Biochemist: A histidine sits among valines and charged residues on a helical face of our target, a polymerase beta nucleotidyltransferase domain-containing protein from a Latescibacteria bacterium.

The target sequence is MFETDVLDRALKARRGQRNRERVALIDHVASALRVCREKYGVREAFIVGSLIFPHRWDHKSDVDVAIGGASNHILDVMKVVEDVVERDVDVIDLDLHMSADRFRKKGMKIYG

The starting nanobody is EVQLVESGGGLVQAGGSLRLSCVASGIDFANVSMAWYRQPPGNERDWVATIILKKTFYADSVKGRFTVSRDNAKNTLYLQMNSLEPEDTATYYCWDMTNDIWGQGTLVTVSS

Numbering each chain sequentially, with no antibody scheme, how do they meet?

Structural biologist: Every structure and outcome here is a computed prediction, and none is a measurement. That histidine, H28, touches the binder's N31, I52 and L53. Binder F57 lies against target V35, V80 and V84, framework Y37 and W47 meet target E38, and CDR3 reaches target D27, S31 and R34. This design is our first reference.

Biochemist: What does the binder mutation L53→A in CDR2 do?

Structural biologist: It is predicted to be very harmful. Leucine rests against target H28, and with alanine no reliable binding pose emerges. A methyl group is probably too short to cover the ring.

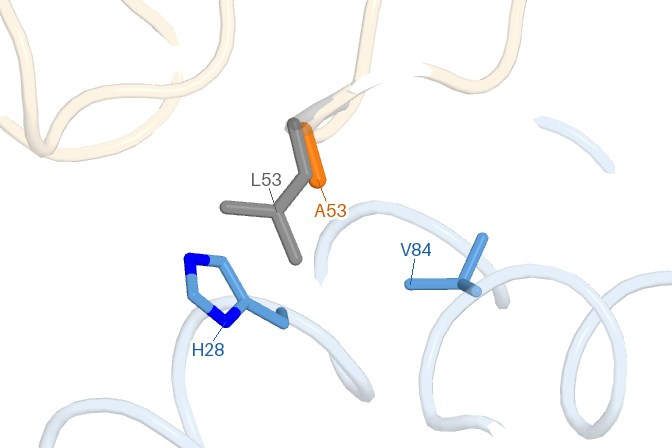
L53→A beside target H28 and V84 in the reference pose, with the old side chain gray, the new one orange and target residues blue. In every panel, a dashed line is a polar contact in that particular model; some don't hold up in repeat predictions, and the text doesn't count them.

Biochemist: And N31→S in CDR1?

Structural biologist: That is predicted to be harmless, with no gain, so the reference stays. A backbone hydrogen bond to target H28 gives way to a glancing contact, suggesting that the bond is dispensable.

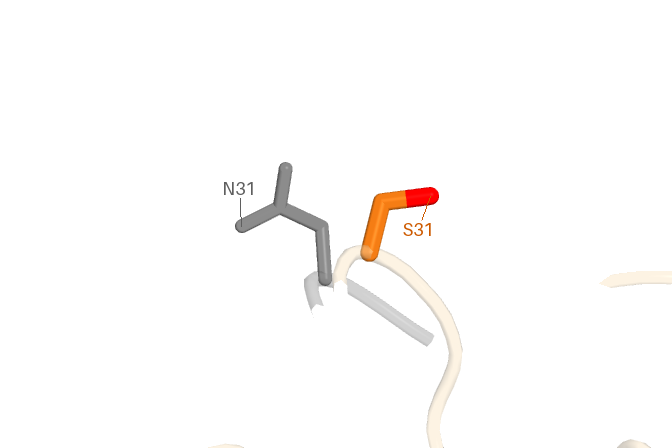
N31→S, with no target residue near enough to draw.

Biochemist: What about reversing a CDR2 charge with K55→D?

Structural biologist: The prediction is that it is very harmful. Lysine lies against target D83, which aspartate would probably repel. The binder docks differently, with D55 forming a salt bridge to target R34 but sitting near the like-charged D27.

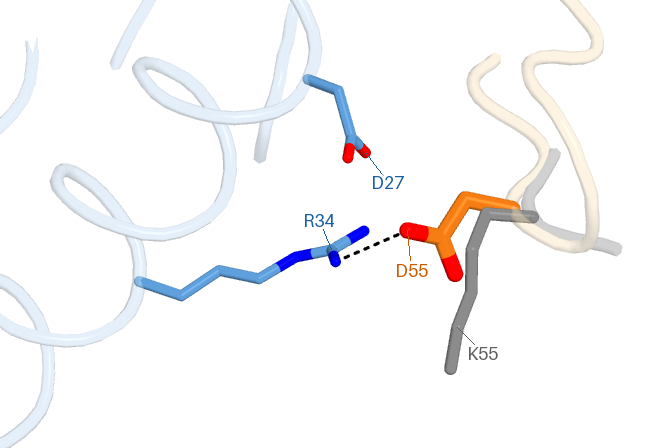
K55→D in the mutant's pose, with target D27 and R34.

Biochemist: How does S33→L in CDR1 fare?

Structural biologist: It is predicted to be severely harmful. Serine hydrogen-bonds to target S31, whereas the mutant has no dependable pose. Leucine cannot make that bond and may crowd the spot.

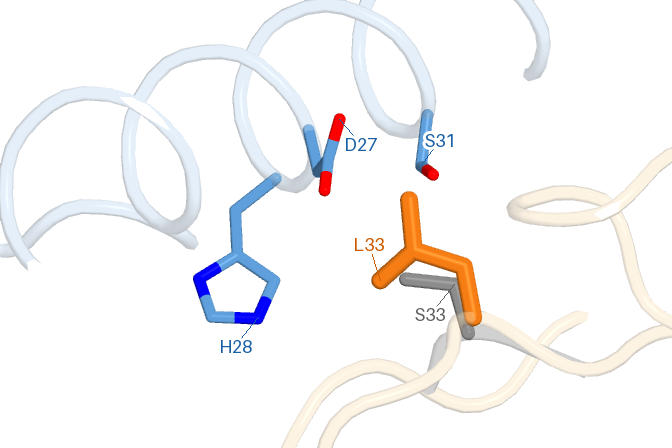
S33→L in the reference pose, with target D27, H28 and S31.

Biochemist: And T50→G + M97→E, in CDR2 and CDR3?

Structural biologist: Together they are predicted to be very harmful. In the reference, T50 touches target V35, and M97 lies along target S31 and R34. In the mutant's different pose, glycine has no lasting contact and glutamate pairs with target R22. Either loss of packing could be responsible.

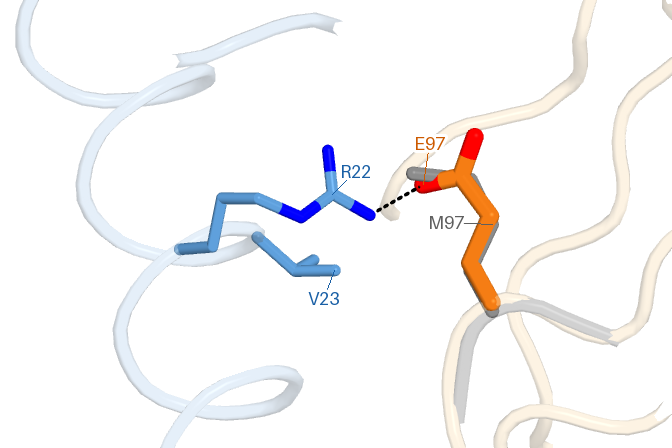
M97→E in the mutant's pose, with target R22 and V23.

Biochemist: What about I52→L + Y58→W, both in CDR2?

Structural biologist: This pair is predicted to be strongly harmful. I52 nestles among target H28, S31, A32 and V84, but the binder relocates and leucine meets target I26 and D27. Position 58 only grazes the target, at K39 before and K109 after.

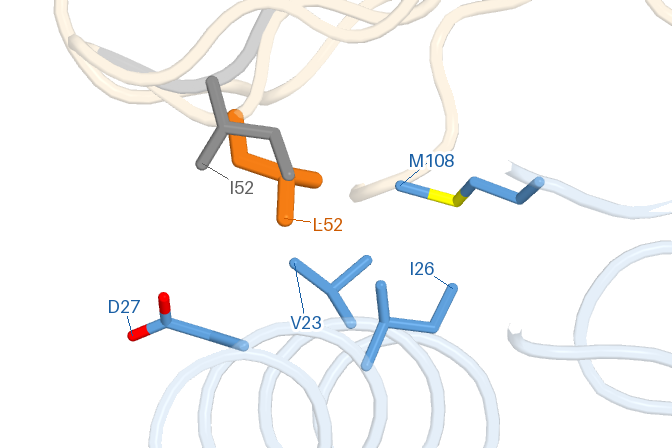
I52→L in the mutant's pose, with target V23, I26, D27 and M108.

Biochemist: And I52→L + W95→L, reaching into CDR3?

Structural biologist: That is also predicted to be very harmful. In an altered pose, L52 meets target D27, and position 95 trades target R34 for P54. The shared mutation suggests that leucine's branching fits poorly at 52, though neither mutant isolates it.

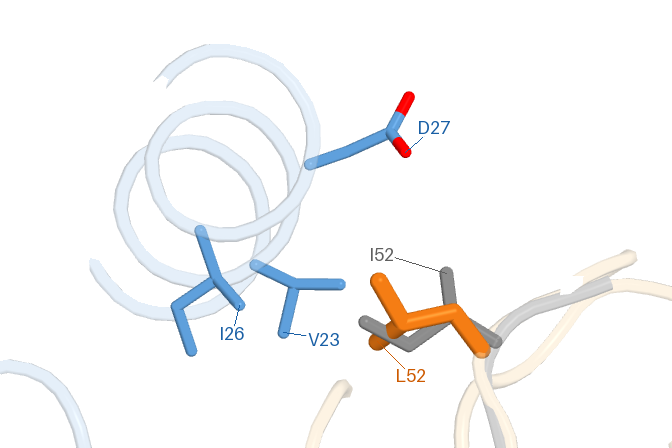
I52→L in this mutant's pose, with target V23, I26 and D27.

Biochemist: What does A30→G + V32→R do in CDR1?

Structural biologist: It is predicted to be helpful, and this mutant becomes the reference. Neither position has a steady target contact before or after, but binder T98 gains a hydrogen bond to target D27. The effect may be indirect, through loop shape, and neither mutation can be credited alone.

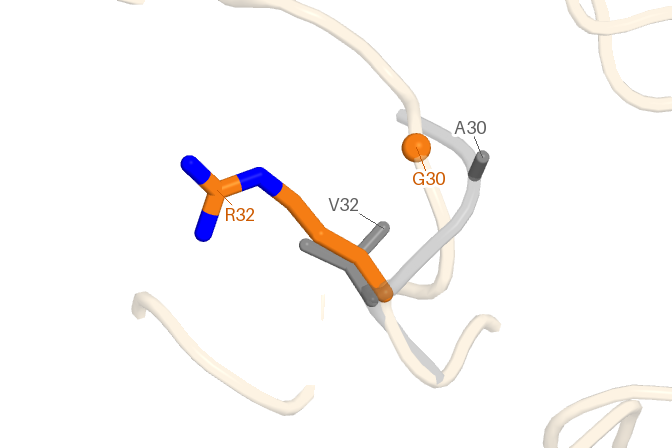
A30→G + V32→R, with no target residue near enough to draw.

Biochemist: How about I52→V?

Structural biologist: It is predicted to be harmful. Valine still touches target H28, S31 and V84 but loses A32, so isoleucine's extra carbon seems to fill useful space.

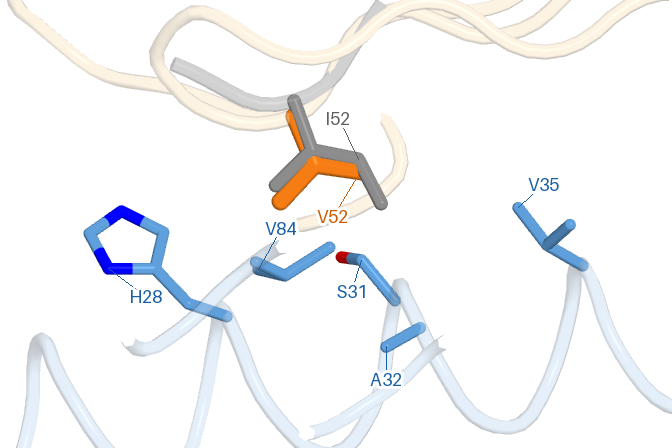
I52→V among target H28, S31, A32, V35 and V84.

Biochemist: And S33→Q + T98→Y, in CDR1 and CDR3?

Structural biologist: The combination is predicted to be harmful. Glutamine touches target S31 but hydrogen-bonds to the backbone of D27 instead. Tyrosine stays against target D27 without threonine's hydrogen bond. A new salt bridge from binder D60 to target K39 apparently does not compensate.

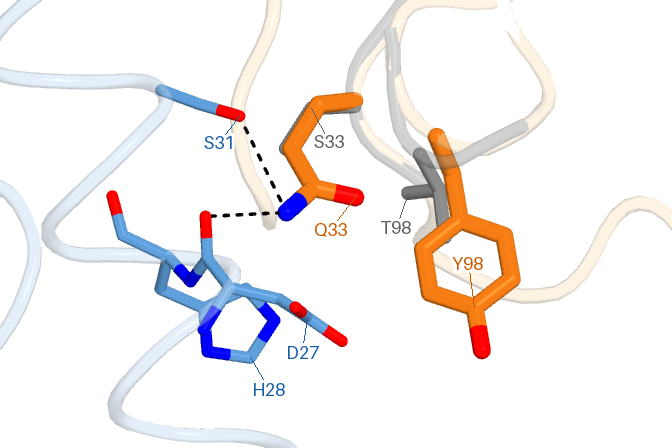
S33→Q + T98→Y with target D27, H28 and S31.

Biochemist: What happens with T50→F + I52→S?

Structural biologist: They are predicted to be very harmful. The original residues cover target V35 and the patch around A32, and the mutant cannot be placed reliably. Crowding at 50 or lost nonpolar contact at 52 could each explain it.

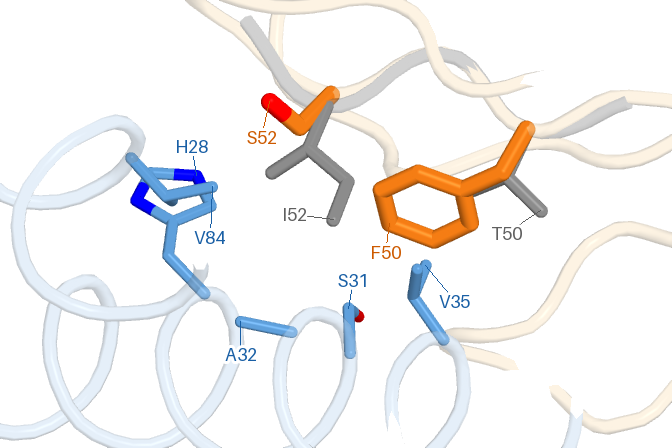
T50→F + I52→S in the reference pose, with target H28, S31, A32, V35 and V84.

Biochemist: What about F57→Y in CDR2?

Structural biologist: It is predicted to be severely harmful. Both rings touch target V35, V80 and V84, so the contacts do not explain it. Perhaps the hydroxyl is costly to bury beside valines.

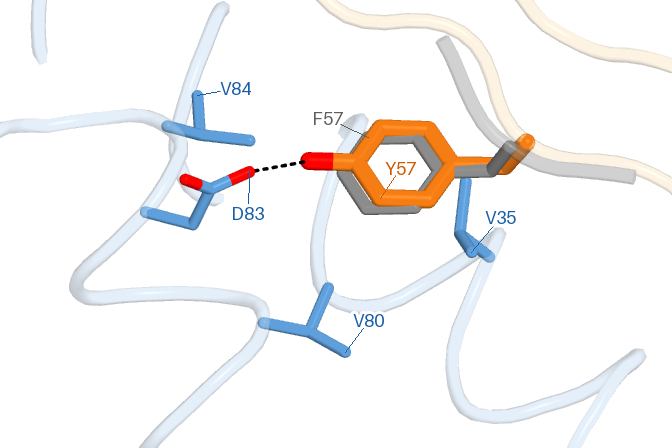
F57→Y with target V35, V80, D83 and V84.

Biochemist: And F57→R?

Structural biologist: That too is predicted to be very harmful. With the ring gone from the target's valines, no convincing pose remains. They offer a charged group nothing to replace the water it would shed.

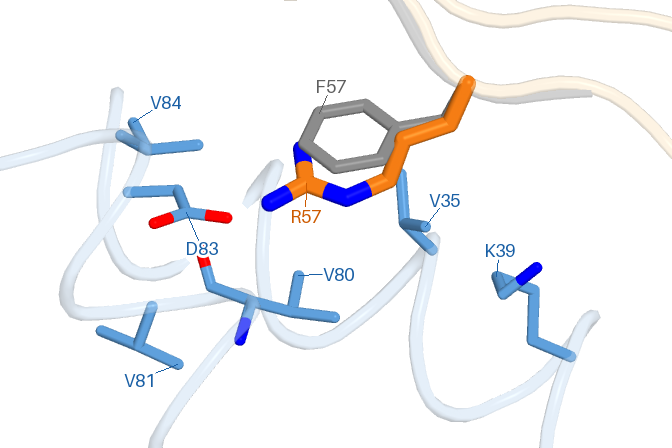
F57→R in the reference pose, with target residues including V35, V80 and V84.

Biochemist: What of the uncharged F57→N?

Structural biologist: It is predicted to be strongly harmful, again leaving the pose uncertain. Asparagine is short and polar, so the target's valines seem to need nonpolar cover as well as neutrality.

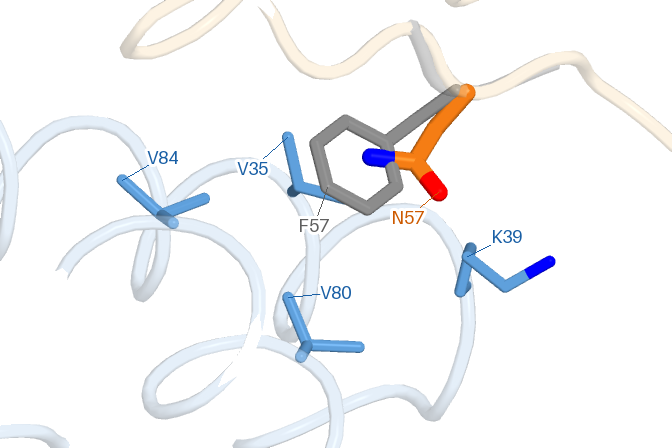
F57→N in the reference pose, with target V35, K39, V80 and V84.

Biochemist: And I52→L + F57→G?

Structural biologist: The pair is predicted to be very harmful. Both original side chains meet target V84, and the mutant finds no trustworthy pose. Removing the ring plausibly uncovers the valines, but the two effects cannot be separated.

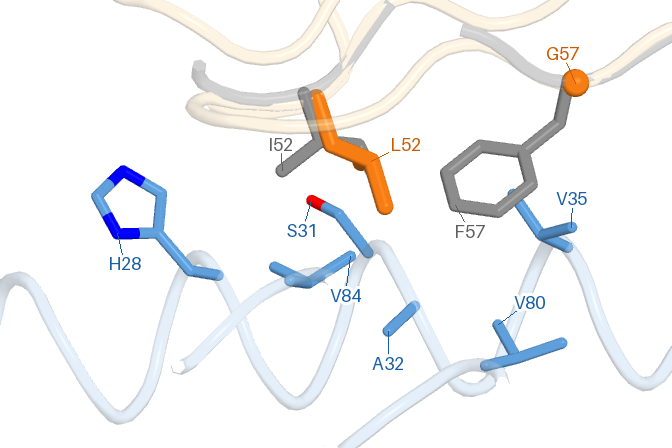
I52→L + F57→G in the reference pose, with target H28, S31, A32, V35, V80 and V84.

Biochemist: What does N99→K do in CDR3?

Structural biologist: It is predicted to be helpful, and joins G30 and R32 in the reference. Neither asparagine nor lysine touches the target consistently, so the contacts leave this gain unexplained.

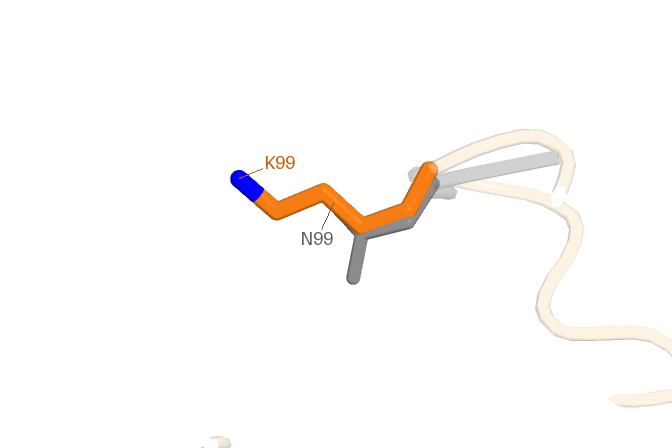
N99→K, with no target residue near enough to draw.

Biochemist: How about W95→Q?

Structural biologist: It is predicted to be harmless, about level with the reference, which keeps tryptophan. The ring leans on target R34 while glutamine has no stable partner, so that contact appears to add little.

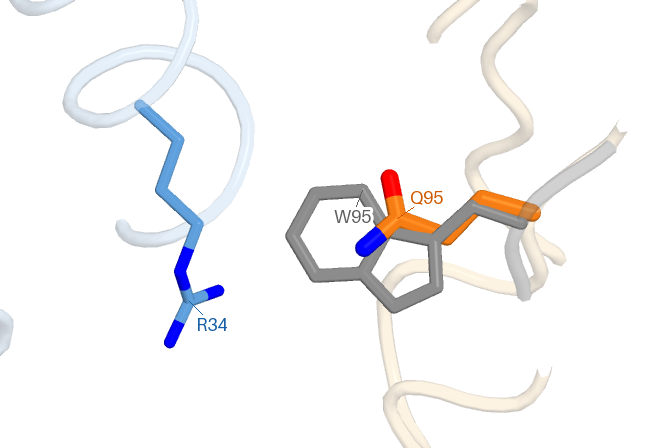
W95→Q beside target R34.

Biochemist: And N31→T + I52→Y?

Structural biologist: This is predicted to be very harmful. N31's backbone bond and I52's packing both engage target H28, and the mutant has no clear pose. Tyrosine may be too large for isoleucine's niche, although threonine could contribute.

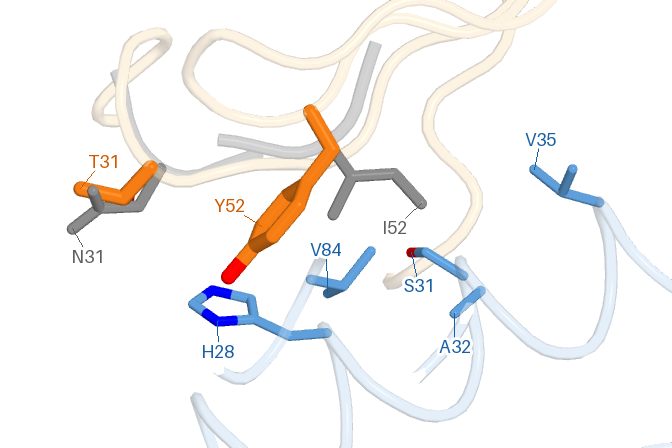
N31→T + I52→Y in the reference pose, with target H28, S31, A32, V35 and V84.

Biochemist: What about S33→N + F57→K?

Structural biologist: They are predicted to be strongly harmful. N33 hydrogen-bonds to target H28 as well as S31, and K57 leaves the valines for a salt bridge with target D83. As the pose shifts, binder K55, W95 and M97 gain interactions with target E86, E38 and R34, respectively. Binder N31 and Y37 lose their hydrogen bonds, and W47 leaves target V35. The new polar contacts apparently cannot replace the original fit.

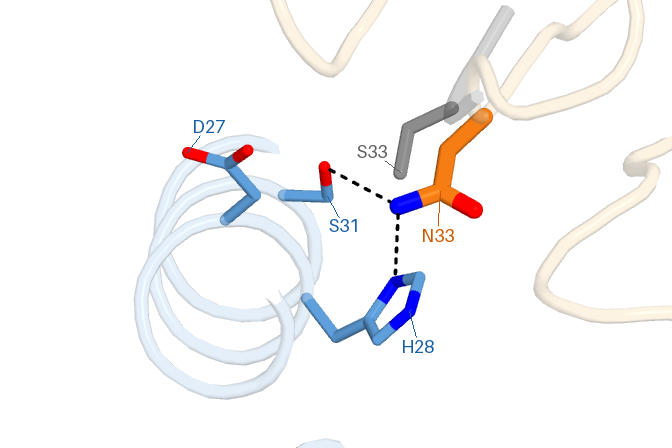
S33→N with target D27, H28 and S31.

Biochemist: Which design comes out best overall?

Structural biologist: The one carrying A30→G + V32→R + N99→K, predicted to be far better than the start, with a confidently modelled interface.

Its sequence is EVQLVESGGGLVQAGGSLRLSCVASGIDFGNRSMAWYRQPPGNERDWVATIILKKTFYADSVKGRFTVSRDNAKNTLYLQMNSLEPEDTATYYCWDMTKDIWGQGTLVTVSS

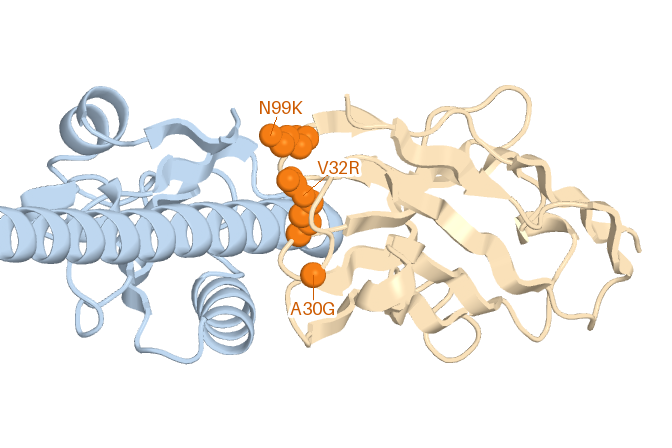
The whole complex, with the target pale blue, the binder pale orange and the side chains changed from the start as orange spheres.

Biochemist: So what does this target want from a binder?

Structural biologist: The predictions favor a closely fitted, nonpolar CDR2: phenylalanine at 57 on target V35, V80 and V84, isoleucine at 52 reaching target A32, and leucine at 53 against target H28. Around that core, they favor a small hydrogen-bonding serine at 33 and lysine over aspartate at 55, near target D83. Binder Y37, W47, T50, M97 and T98 complete the interface, though none is changed alone.

Binder positions 31 and 95 tolerate serine and glutamine, and the predicted gains come from loop positions with no steady target contact. The predictions argue against shortening 52 or 53, placing a bulky nonpolar group at 33, or bringing polarity to 57, even a single hydroxyl.